Study Notes: Binding the Sporulation Protein YabP

The target is the sporulation protein YabP from Oscillospiraceae, a family of bacteria; the sequence used here may be only one domain of it. Everything said below about structure and binding comes from computation, not from measurement at the bench, and whether any of these designs truly binds is unknown.

Target sequence: MGTEHSAILENRERLQLSGVTAIDSFDDRAVVLYTNCGQLTILGRQLHMQQISVETGDVIVEGEVQAMRYSDRSRTAPDGLLGRLLR

The site is built mostly from strands. One stretch runs from T21 to D27, with A30 and V32 close by, and further strand residues are H48, M49, I52, S53 and G57. Loops add V20, D28, L47, V54, E55 and R75. The surface is mixed: A22, I23, F26, M49, I52 and V54 offer greasy patches, D24 and D27 carry negative charge, and R75 carries positive charge.

The binder is a minibinder of 86 residues.

Starting binder sequence: SRTLTIDVRKDPESNRWEFTVRLGDKEVVFVVDRDGNRFRIRAADARDEALFEAAQLLIAALLQSARQLGKELKPGDYRVELRVRQ

The predicted pose of the binder on its target:
């Protein structure tokens, strides 16, 4: 069974995530990761992953959070360009 | 608990790392590319879902830790003990 997912944002500065299954990519402007509820894109400034707990899938993202967006993409989804071509 | 081994290799002519992660007789290879300030982690084989998830998060943690110190993750062999529960 999959683990549930939660996201708790405090003061637009500290985002506590559970149910994280993978980190796709990251820099100080964007963190893209996968959860039990889909892909999560976090946009902001001075972002960093303060804590990554491998055993529990808990991740804390700190910085200035500007946007959060979920999508239904999975880790095995086609390349975005290729996926667009296969309409 | 179990011990993961991670062999980190860096192409000296590119911004590409290759991580080979082993647990017992299982192995997964990841490629990490750096484009400017951005890291992207891609797996070559994701057949062992449990090993993949633990290994992927660990690689992200290693890269983030080096970045916070203003350093590049050095090539070499790393050993990490994990408590793996069902």
């Amino acid at each position: 069974m999959g683990t549930e997912h939660s996201a708790i944002l405090e003061n637009r500065e500290r985002l506590q995530l559970s149910g994280v299954t993978a980190i796709d990519s990251f820099d100080d402007r964007a963190v893209v990761l996968y959860t039990n509820c889909g892909q999560l894109t976090i946009l902001g400034r001075q972002l960093h992953m303060q804590q990554i707990s491998v055993e529990t899938g808990d991740v804390i993202v700190e910085g200035e959070v500007q946007a959060m967006r979920y999508s239904d993409r999975s880790r095995t989804a086609p390349d975005g360009l290729l996926g667009r071509l296969l309409r | 608990s179990r011990t993961l081994t991670i062999d980190v290799r860096k192409d000296p002519e590119s911004n590409r790392w290759e991580f080979t992660v082993r647990l017992g007789d299982k192995e997964v290879v990841f490629v990490v590319d750096r484009d400017g300030n951005r890291f992207r982690i891609r797996a070559a084989d994701a057949r062992d879902e449990a090993l993949f998830e633990a290994a992927q998060l660990l690689i992200a943690a290693l890269l983030q830790s080096a970045r916070q110190l203003g350093k590049e993750l050095k090539p070499g062999d790393y050993r990490v003990e994990l408590r793996v529960r069902q």

It meets the target with two main elements. Strand 4 runs alongside the target's edge: F39 and I41 pair backbone to backbone with the target's F26 and D24, while R38 and R40 form salt bridges with the target's D27 and D24. Helix 1 lays L57, L58, A60 and A61 over the target's I23, I52 and V54, with Q56 against A22 and I23, Q64 against F26 and M49, and E53 in a salt bridge with R75. This is the first working design. Each trial changes the working design of the moment, and a variant replaces it only if it is predicted to bind better.

Problem: Trial 1 makes three substitutions together: S14P and V84L, both in loops, and Q64E, on helix 1. What verdict would you give the S14P, Q64E, V84L variant for binding the target?

Solution: Favourable; predicted binding goes up by a large margin, and the variant becomes the working design. Positions 14 and 84 have no steady contact with the target before or after. Q64 rests against the target's F26 and M49; E64 keeps both, adds H48, and its side chain hydrogen-bonds to the backbone of M49. Nearby, Q68 gains contact with H48 and a bond to the same backbone, while R67 leaves D27. A negative charge near a histidine may help, but the three substitutions arrive together, so E64 cannot claim the gain alone.

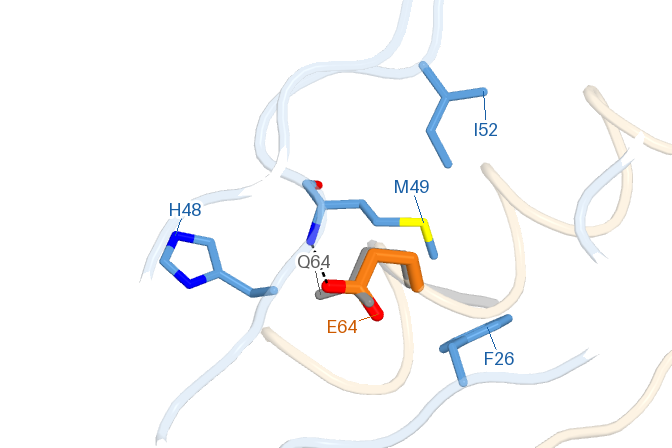
Q64E in close-up, with the old side chain in gray, the new one in orange and the target's F26, H48, M49 and I52 in blue. Each close-up shows one of several predicted models, with close polar atoms joined by dashes; the description keeps to bonds found in a majority of the models.

Problem: Trial 2 combines F39Y on strand 4, E64D on helix 1 and R85P in a loop near the end of the chain. Does the F39Y, E64D, R85P variant hold on to the target more tightly?

Solution: Seemingly not; its grip is predicted to loosen, and the working design stays as it was. The contacts give little warning. Y39 keeps the backbone pairing and the contact with the target's F26, and D64 keeps everything E64 had. R85 only grazes the target's E55, and P85 loses even that. L63 and R67 actually gain contacts, with F26 and D27. Aspartate is shorter than glutamate and may reach its partners less comfortably, but the contacts neither show this nor say which substitution is to blame.

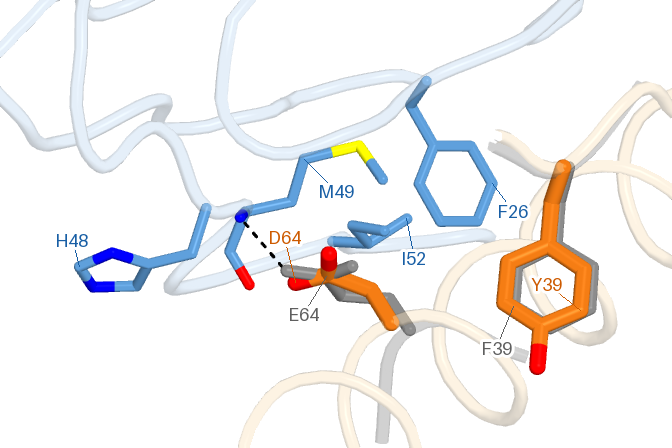
E64D and F39Y in close-up, with the target's F26, H48, M49 and I52.

Problem: Trial 3 makes one substitution, A61Q, in the middle of helix 1 on the side facing the target. Characterise the binding outcome of A61Q.

Solution: Impaired binding, by a large predicted margin; the working design keeps A61. The alanine rests against the target's I52. The glutamine still does, and its side chain also gains a hydrogen bond to the backbone of I52. Counting contacts would therefore suggest the opposite result. A plausible inference is that a long polar side chain is poorly suited to a spot where a small alanine sits against a greasy isoleucine. Since nothing else changes, the predicted loss belongs to this substitution.

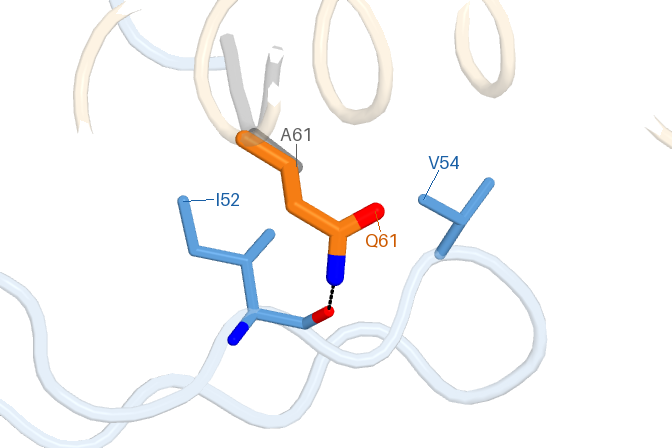
A61Q in close-up, with the target's I52 and V54.

Problem: Trial 4 changes three helix 1 positions at once: A50V, F52W and L57I. What verdict would you give this variant?

Solution: Unfavourable; predicted binding goes down sharply, and the working design is unchanged. A50 has no steady contact, and neither does V50. F52 only brushes the target's R75, and W52 does not reach it. The clearest change is at position 57: L57 covers T21, A22, I23, I52 and V54, whereas I57 keeps only T21 and V54. Isoleucine is as greasy as leucine but branches differently, so it may fill this patch less well. That makes L57I the likeliest cause, though the trial does not isolate it.

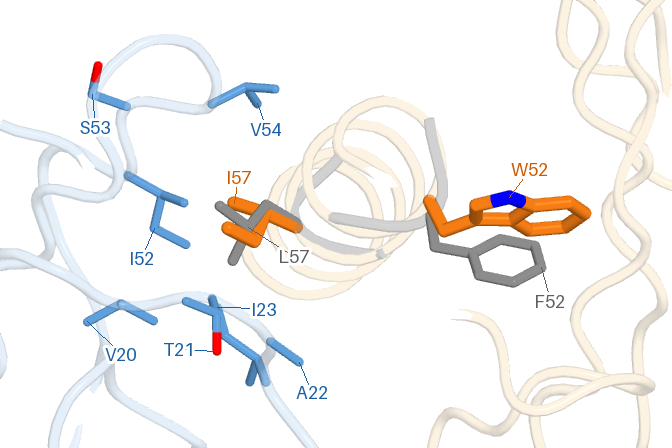
L57I and F52W in close-up, with the target's V20, T21, A22, I23, I52, S53 and V54.

Problem: Trial 5 tests R85P, the loop substitution already seen in trial 2, on its own. Does the R85P variant hold on to the target more tightly?

Solution: Seemingly not; its predicted grip stays similar, and R85 remains in the working design. The arginine's slight touch on the target's E55 disappears, and R38, on strand 4, loses its contact with A30. Neither loss appears to matter much. So marginal a contact probably contributes little, even between opposite charges. The result also makes R85P an unlikely source of the loss in trial 2.

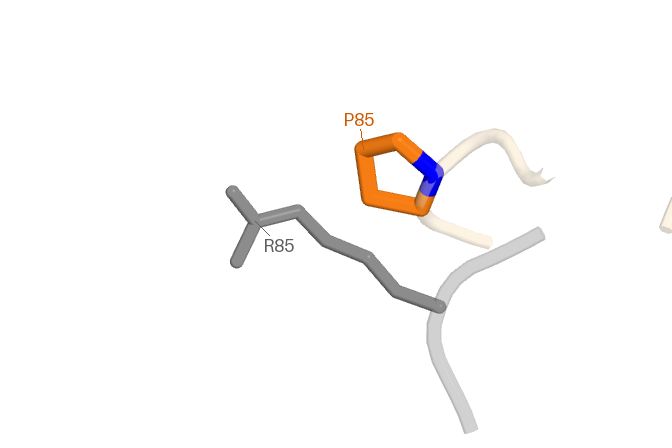
R85P in close-up, with the old binder laid onto the new pose; no target residue is close enough to be drawn.

Problem: Trial 6 makes a single substitution, Q56N, on the target-facing side of helix 1. Characterise the binding outcome of Q56N.

Solution: Improved binding, by a plain predicted margin; N56 is carried forward in the new working design. The listed contacts are the same before and after: both side chains rest against the target's A22 and I23 and hydrogen-bond to the backbone of I23. What changes is length, since asparagine has the same amide group on a shorter side chain. It may make the same contacts with less flexibility to give up, but the contacts themselves do not explain the gain.

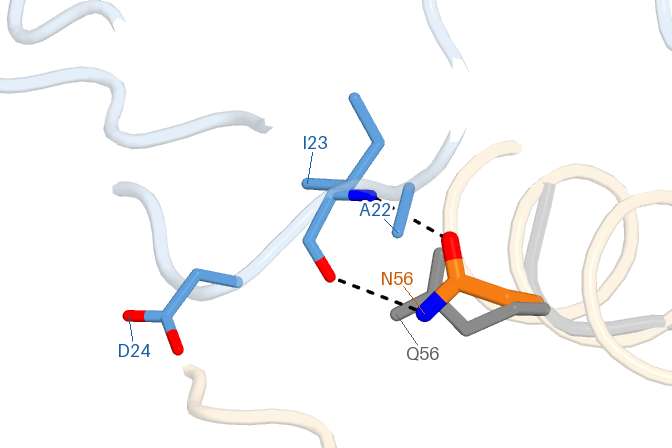
Q56N in close-up, with the target's A22, I23 and D24.

Problem: Trial 7 joins I41P on strand 4 with E49Q and Q68M on helix 1. What verdict would you give the I41P, E49Q, Q68M variant?

Solution: Unfavourable; predicted binding falls by a large margin, and the working design stands. The whole binder shifts on the target. I41 pairs backbone to backbone with the target's D24, and P41 merely grazes it. Q49 loses the salt bridge that E49 makes with R75. M68 keeps H48 and adds Q50. Elsewhere, R40 loses its salt bridge with D24 and its contact with S25, and R38 loses F26. Proline is a poor fit for strand pairing, so I41P is a natural suspect, but the three substitutions are not separated.

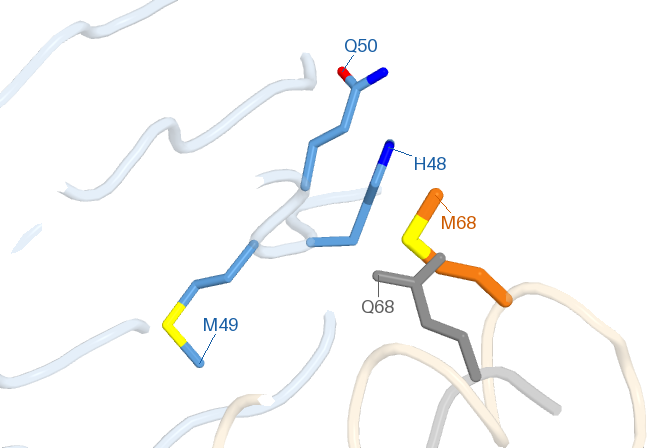
Q68M in close-up, with the target's H48, M49 and Q50.

Problem: Trial 8 combines E49D and E64A on helix 1 with R83N in a loop. Does the E49D, E64A, R83N variant hold on to the target more tightly?

Solution: Seemingly not; its predicted grip stays similar, and the working design is kept. Several contacts go. D49 lacks the salt bridge with the target's R75, A64 keeps F26 but loses H48 and the bond to M49's backbone, and R67 loses its bond to the backbone of L47. N83 keeps the hydrogen bond that position 83 makes to E55 through its own backbone. In partial exchange, the binder's D48 forms a salt bridge with R75 and touches T76, and R47's backbone bonds to R75. One negative charge may be standing in for another near R75.

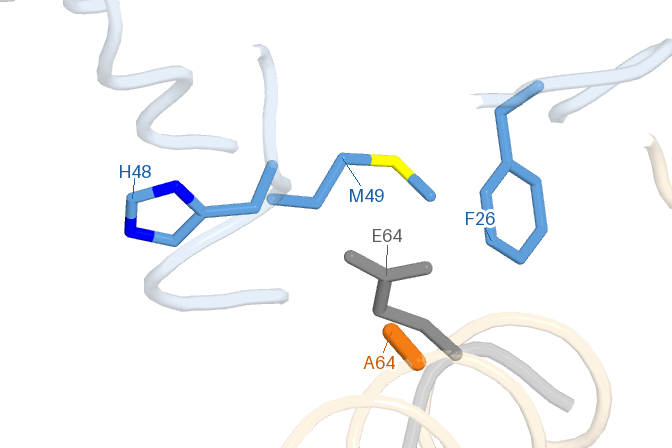
E64A in close-up, with the target's F26, H48 and M49.

Problem: Trial 9 makes F39S and R42K on strand 4 and A60F on helix 1. Characterise the binding outcome of this variant.

Solution: Impaired binding, by a large predicted margin; none of the three is carried forward. The binder again shifts. S39 keeps the backbone pairing and the contact with the target's F26, and R42K gives up only a faint touch on L86. A60 rests against the target's I23, while F60 has no steady contact. R40 also loses its salt bridge with D24, and E64 leaves F26 and H48. Phenylalanine is far bulkier than alanine and may push the helix away, though the trial cannot prove that A60F is the cause.

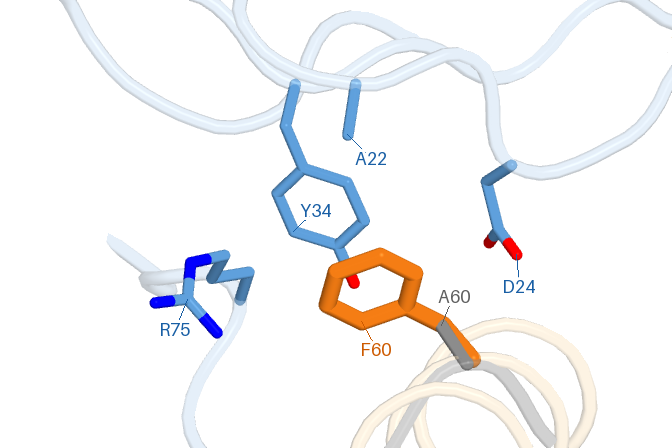
A60F in close-up, with the old binder laid onto the new pose and the target's A22, D24, Y34 and R75 drawn.

Problem: Trial 10 brings R85P back, now with E53Q on helix 1 and D77I on strand 5. What verdict would you give the E53Q, D77I, R85P variant?

Solution: Favourable; predicted binding goes up by a plain margin, and all three substitutions enter the working design. The contacts do not explain why. E53 and Q53 both rest against the target's T21, position 77 has no steady contact either way, and P85 gives up R85's contact with E55. R85P is flat alone in trial 5, so the gain more likely involves E53Q, D77I or the combination. Both remove a negative charge from the binder, but whether that matters here remains open.

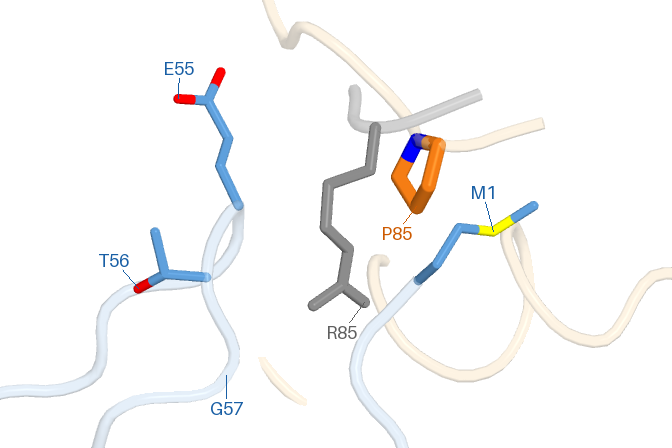
R85P in close-up, with the target's M1, E55, T56 and G57.

Problem: Trial 11 makes three helix 1 substitutions, F52G, L58V and S65N. Does this variant hold on to the target more tightly?

Solution: Seemingly not; its predicted grip stays similar, and the working design does not change. G52 has no side chain with which to keep F52's contact with the target's R75. V58 still rests against V54, as L58 does, and position 65 has no steady contact before or after. Valine is smaller than leucine but still greasy, which may be enough beside V54.

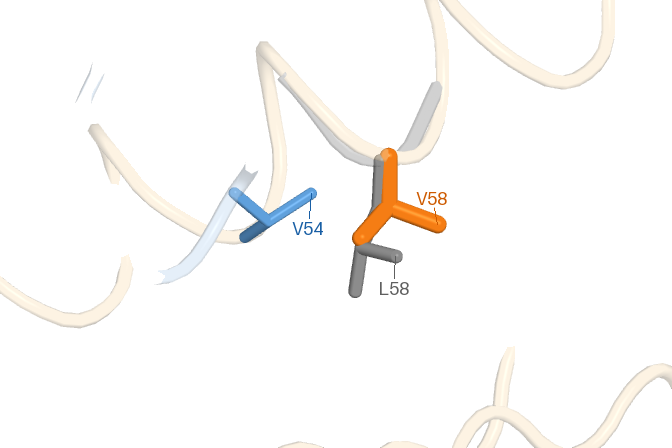
L58V in close-up, with the target's V54.

Problem: Trial 12 tests A46I alone, in the loop leading into helix 1. Characterise the binding outcome of A46I.

Solution: Unchanged binding, as predicted; the working design keeps A46. The alanine has no steady contact, and the isoleucine manages only a slight touch on the target's R75. F52 gains contact with A22. A greasy side chain probably gains little from brushing a charged one.

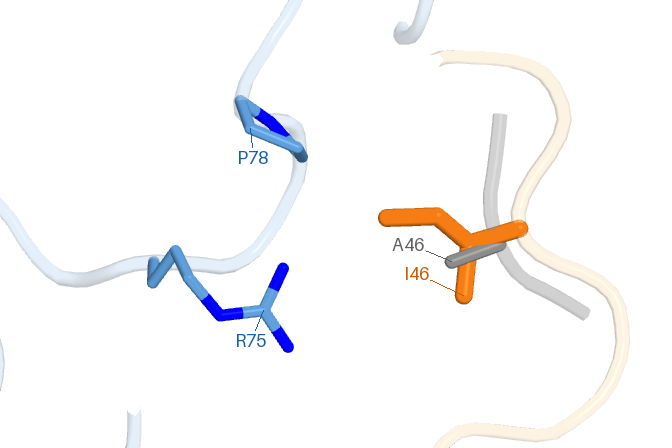
A46I in close-up, with the target's R75 and P78.

Problem: Trial 13 combines R40K on strand 4 with F52Y and L63M on helix 1. What verdict would you give the R40K, F52Y, L63M variant?

Solution: Neutral; predicted binding is flat, and the working design stays. K40 keeps the salt bridge with the target's D24 and the contact with S25. Y52 still rests against R75, M63 touches F26 as lightly as L63 does, and I41 gains I23. Lysine carries the same positive charge as arginine, which probably explains why the partnership with D24 survives.

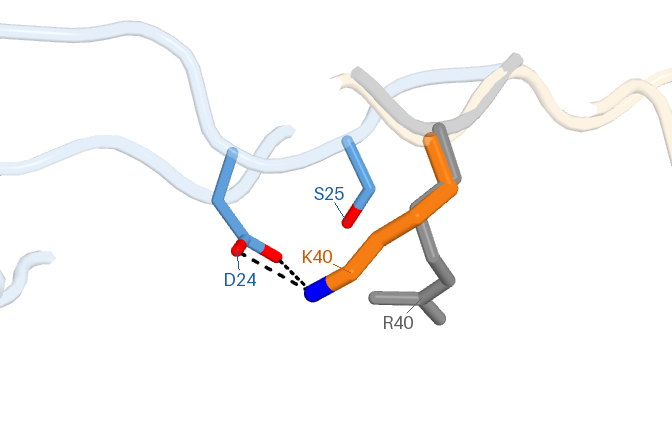
R40K in close-up, with the target's D24 and S25.

Problem: Trial 14 makes A44L, a single substitution in the loop after strand 4. Does the A44L variant hold on to the target more tightly?

Solution: Seemingly not; its predicted grip stays similar, and A44 remains. Neither the alanine nor the leucine has a steady contact with the target. F52 gains A22, with no visible benefit. Extra greasy surface is unlikely to help where it meets nothing.

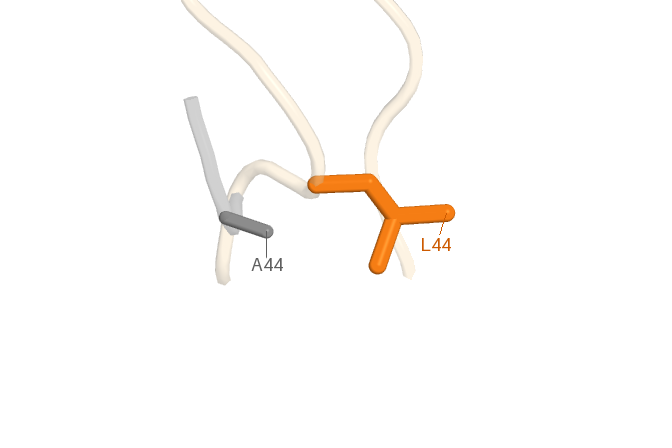
A44L in close-up; no target residue is close enough to be drawn.

Problem: Trial 15 puts an aromatic side chain at the same loop position, A44F. Characterise the binding outcome of A44F.

Solution: Unchanged binding, again as predicted; the working design keeps its alanine. F44 finds no steady partner on the target. F52 gains A22 and R83 gains E55, yet neither shifts the prediction. Size alone seems not to be what this position lacks.

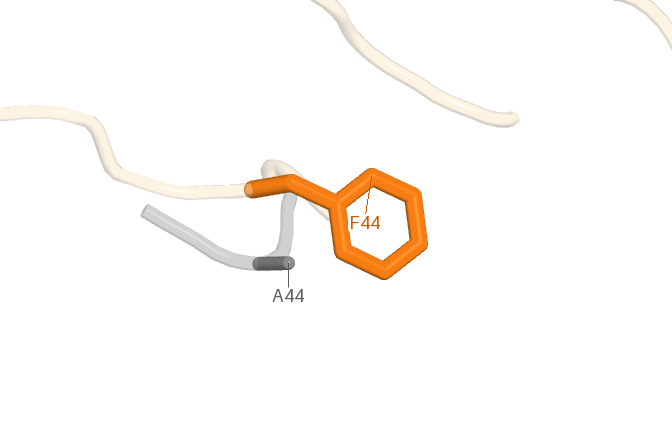
A44F in close-up; no target residue is close enough to be drawn.

Problem: Trial 16 combines F39Q on strand 4 with E49D and L58M on helix 1. What verdict would you give the F39Q, E49D, L58M variant?

Solution: Unfavourable; predicted binding goes down by a large margin, and the working design is retained. The modelled complex is too uncertain for its new contacts to be read. At stake are F39's backbone pairing and contact with the target's F26, E49's salt bridge with R75, and L58's contact with V54. E49D is part of a flat result in trial 8, so it is a weaker suspect. Glutamine puts a polar group where F39 meets a phenylalanine, which may hurt, but L58M is not ruled out.

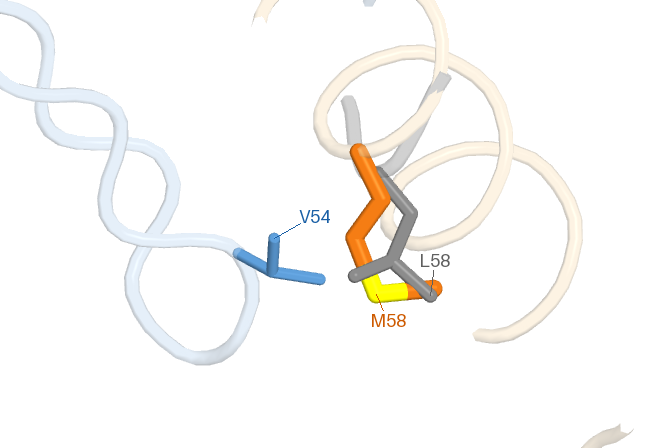
L58M in close-up, with the variant laid onto the earlier design's pose and the target's V54 drawn.

Problem: Trial 17 tests R67K alone, towards the far end of helix 1. Does the R67K variant hold on to the target more tightly?

Solution: Seemingly not; its predicted grip stays similar, and R67 is kept. The arginine side chain hydrogen-bonds to the backbone of the target's L47; the lysine rests against F26 instead. E64 and Q68 also lose their bonds to the backbone of M49. That so many lost bonds leave the prediction flat suggests that none is decisive alone. The positive charge is preserved, which may help.

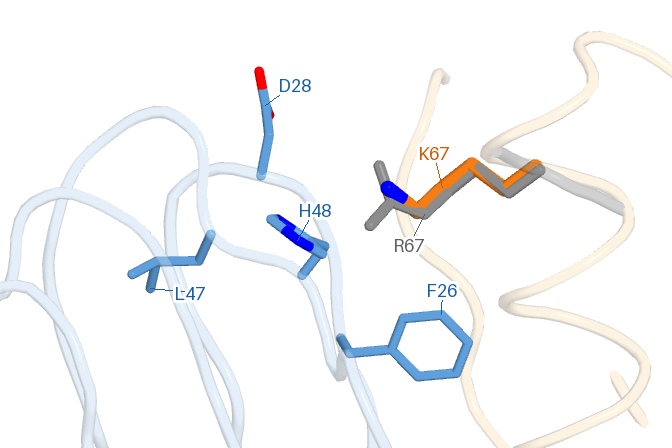
R67K in close-up, with the target's F26, D28, L47 and H48.

Problem: Trial 18 repeats R67K and adds F39L on strand 4 and A44Y in the following loop. Characterise the binding outcome of the F39L, A44Y, R67K variant.

Solution: Unchanged binding, in prediction; the working design is not replaced. L39 keeps the backbone pairing and the contact with the target's F26. Y44, unlike L44 and F44, does reach the target, resting against G83 and R84 and hydrogen-bonding to R84. K67 touches F26, D27 and D28 only lightly, F52 gains A22, and the bonds from E64 and Q68 to M49's backbone are lost again. Leucine is greasy like phenylalanine, which may be why position 39 accepts it.

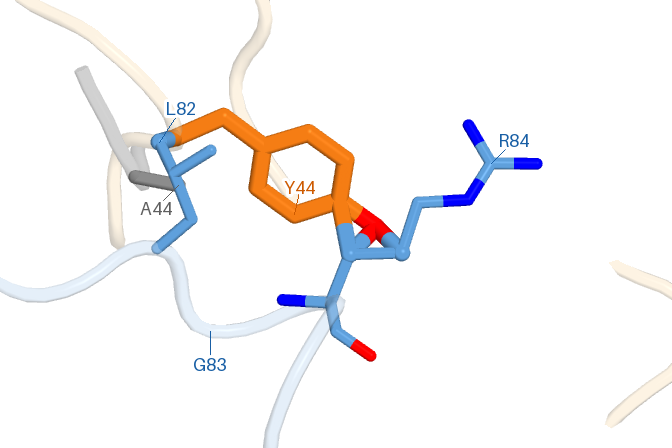
A44Y in close-up, with the target's L82, G83 and R84.

Problem: Trial 19 makes I41R on strand 4 with L58W and Q68H on helix 1. What verdict would you give the I41R, L58W, Q68H variant?

Solution: Unfavourable; predicted binding drops by a large margin, and the working design stands. The modelled pose is again too uncertain to show new contacts. The residues replaced are I41, paired with the backbone of the target's D24; L58, resting against V54; and Q68, which touches H48 and bonds to the backbone of M49. Tryptophan is much larger than leucine and may not fit beside V54, but any of the three could be responsible.

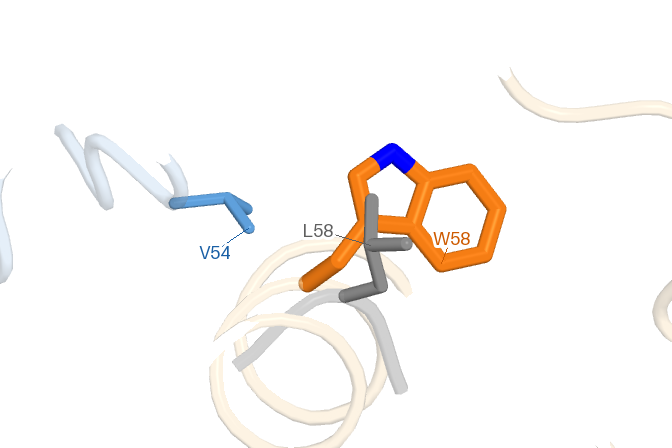
L58W in close-up, with the variant laid onto the earlier design's pose and the target's V54 drawn.

The best design overall is therefore the one that emerges from trial 10. It differs from the start by S14P, E53Q, Q56N, Q64E, D77I, V84L and R85P, and it is predicted to bind far better than the starting design.

Final binder sequence: SRTLTIDVRKDPEPNRWEFTVRLGDKEVVFVVDRDGNRFRIRAADARDEALFQAANLLIAALLESARQLGKELKPGIYRVELRLPQ

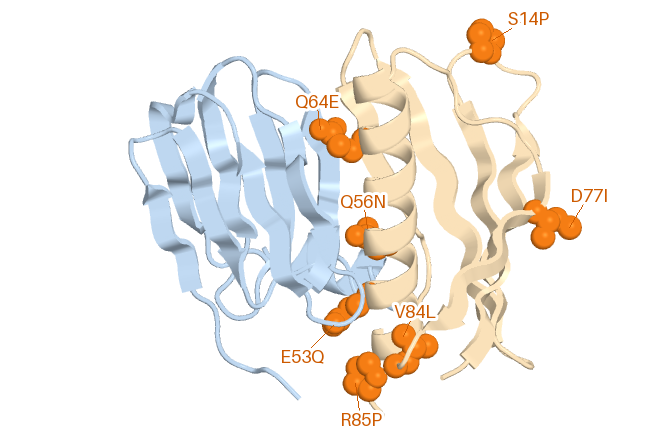
The whole final complex, with the target in pale blue, the binder in pale orange and the side chains that differ from the start as orange spheres.

What does this target want from a binder? The predictions favor a strand that pairs with the target's D24 and F26, backed by a helix that fits closely over I23, I52 and V54. On the strand, R38 and R40 answer the acidic D27 and D24; lysine at 40 appears acceptable, and R38 is untested. Position 39 tolerates leucine, while serine, glutamine and tyrosine appear only in losing combinations. I41 is best left alone, since proline and arginine there both belong to large losses, though never by themselves.

On the helix, the firmest lesson is to keep position 61 small: A61Q alone is predicted to be very costly. A60 probably deserves the same care, and L57 looks better than isoleucine, but both of those rest on combined substitutions. Asparagine at 56 is the one gain isolated to a single change. Position 58 accepts valine, while methionine and tryptophan occur only in large losses. Glutamate at 64 arrives with a large gain, yet alanine there is part of a flat result, so its own worth is unsettled. Lysine can replace R67.

Positions 44, 46 and 85 are forgiving, and adding bulk at 44 or 46 brings no predicted benefit. The broader caution is that a longer list of contacts does not guarantee better predicted binding: A61Q gains a hydrogen bond and falls far behind, while Q56N changes no listed contact and moves ahead.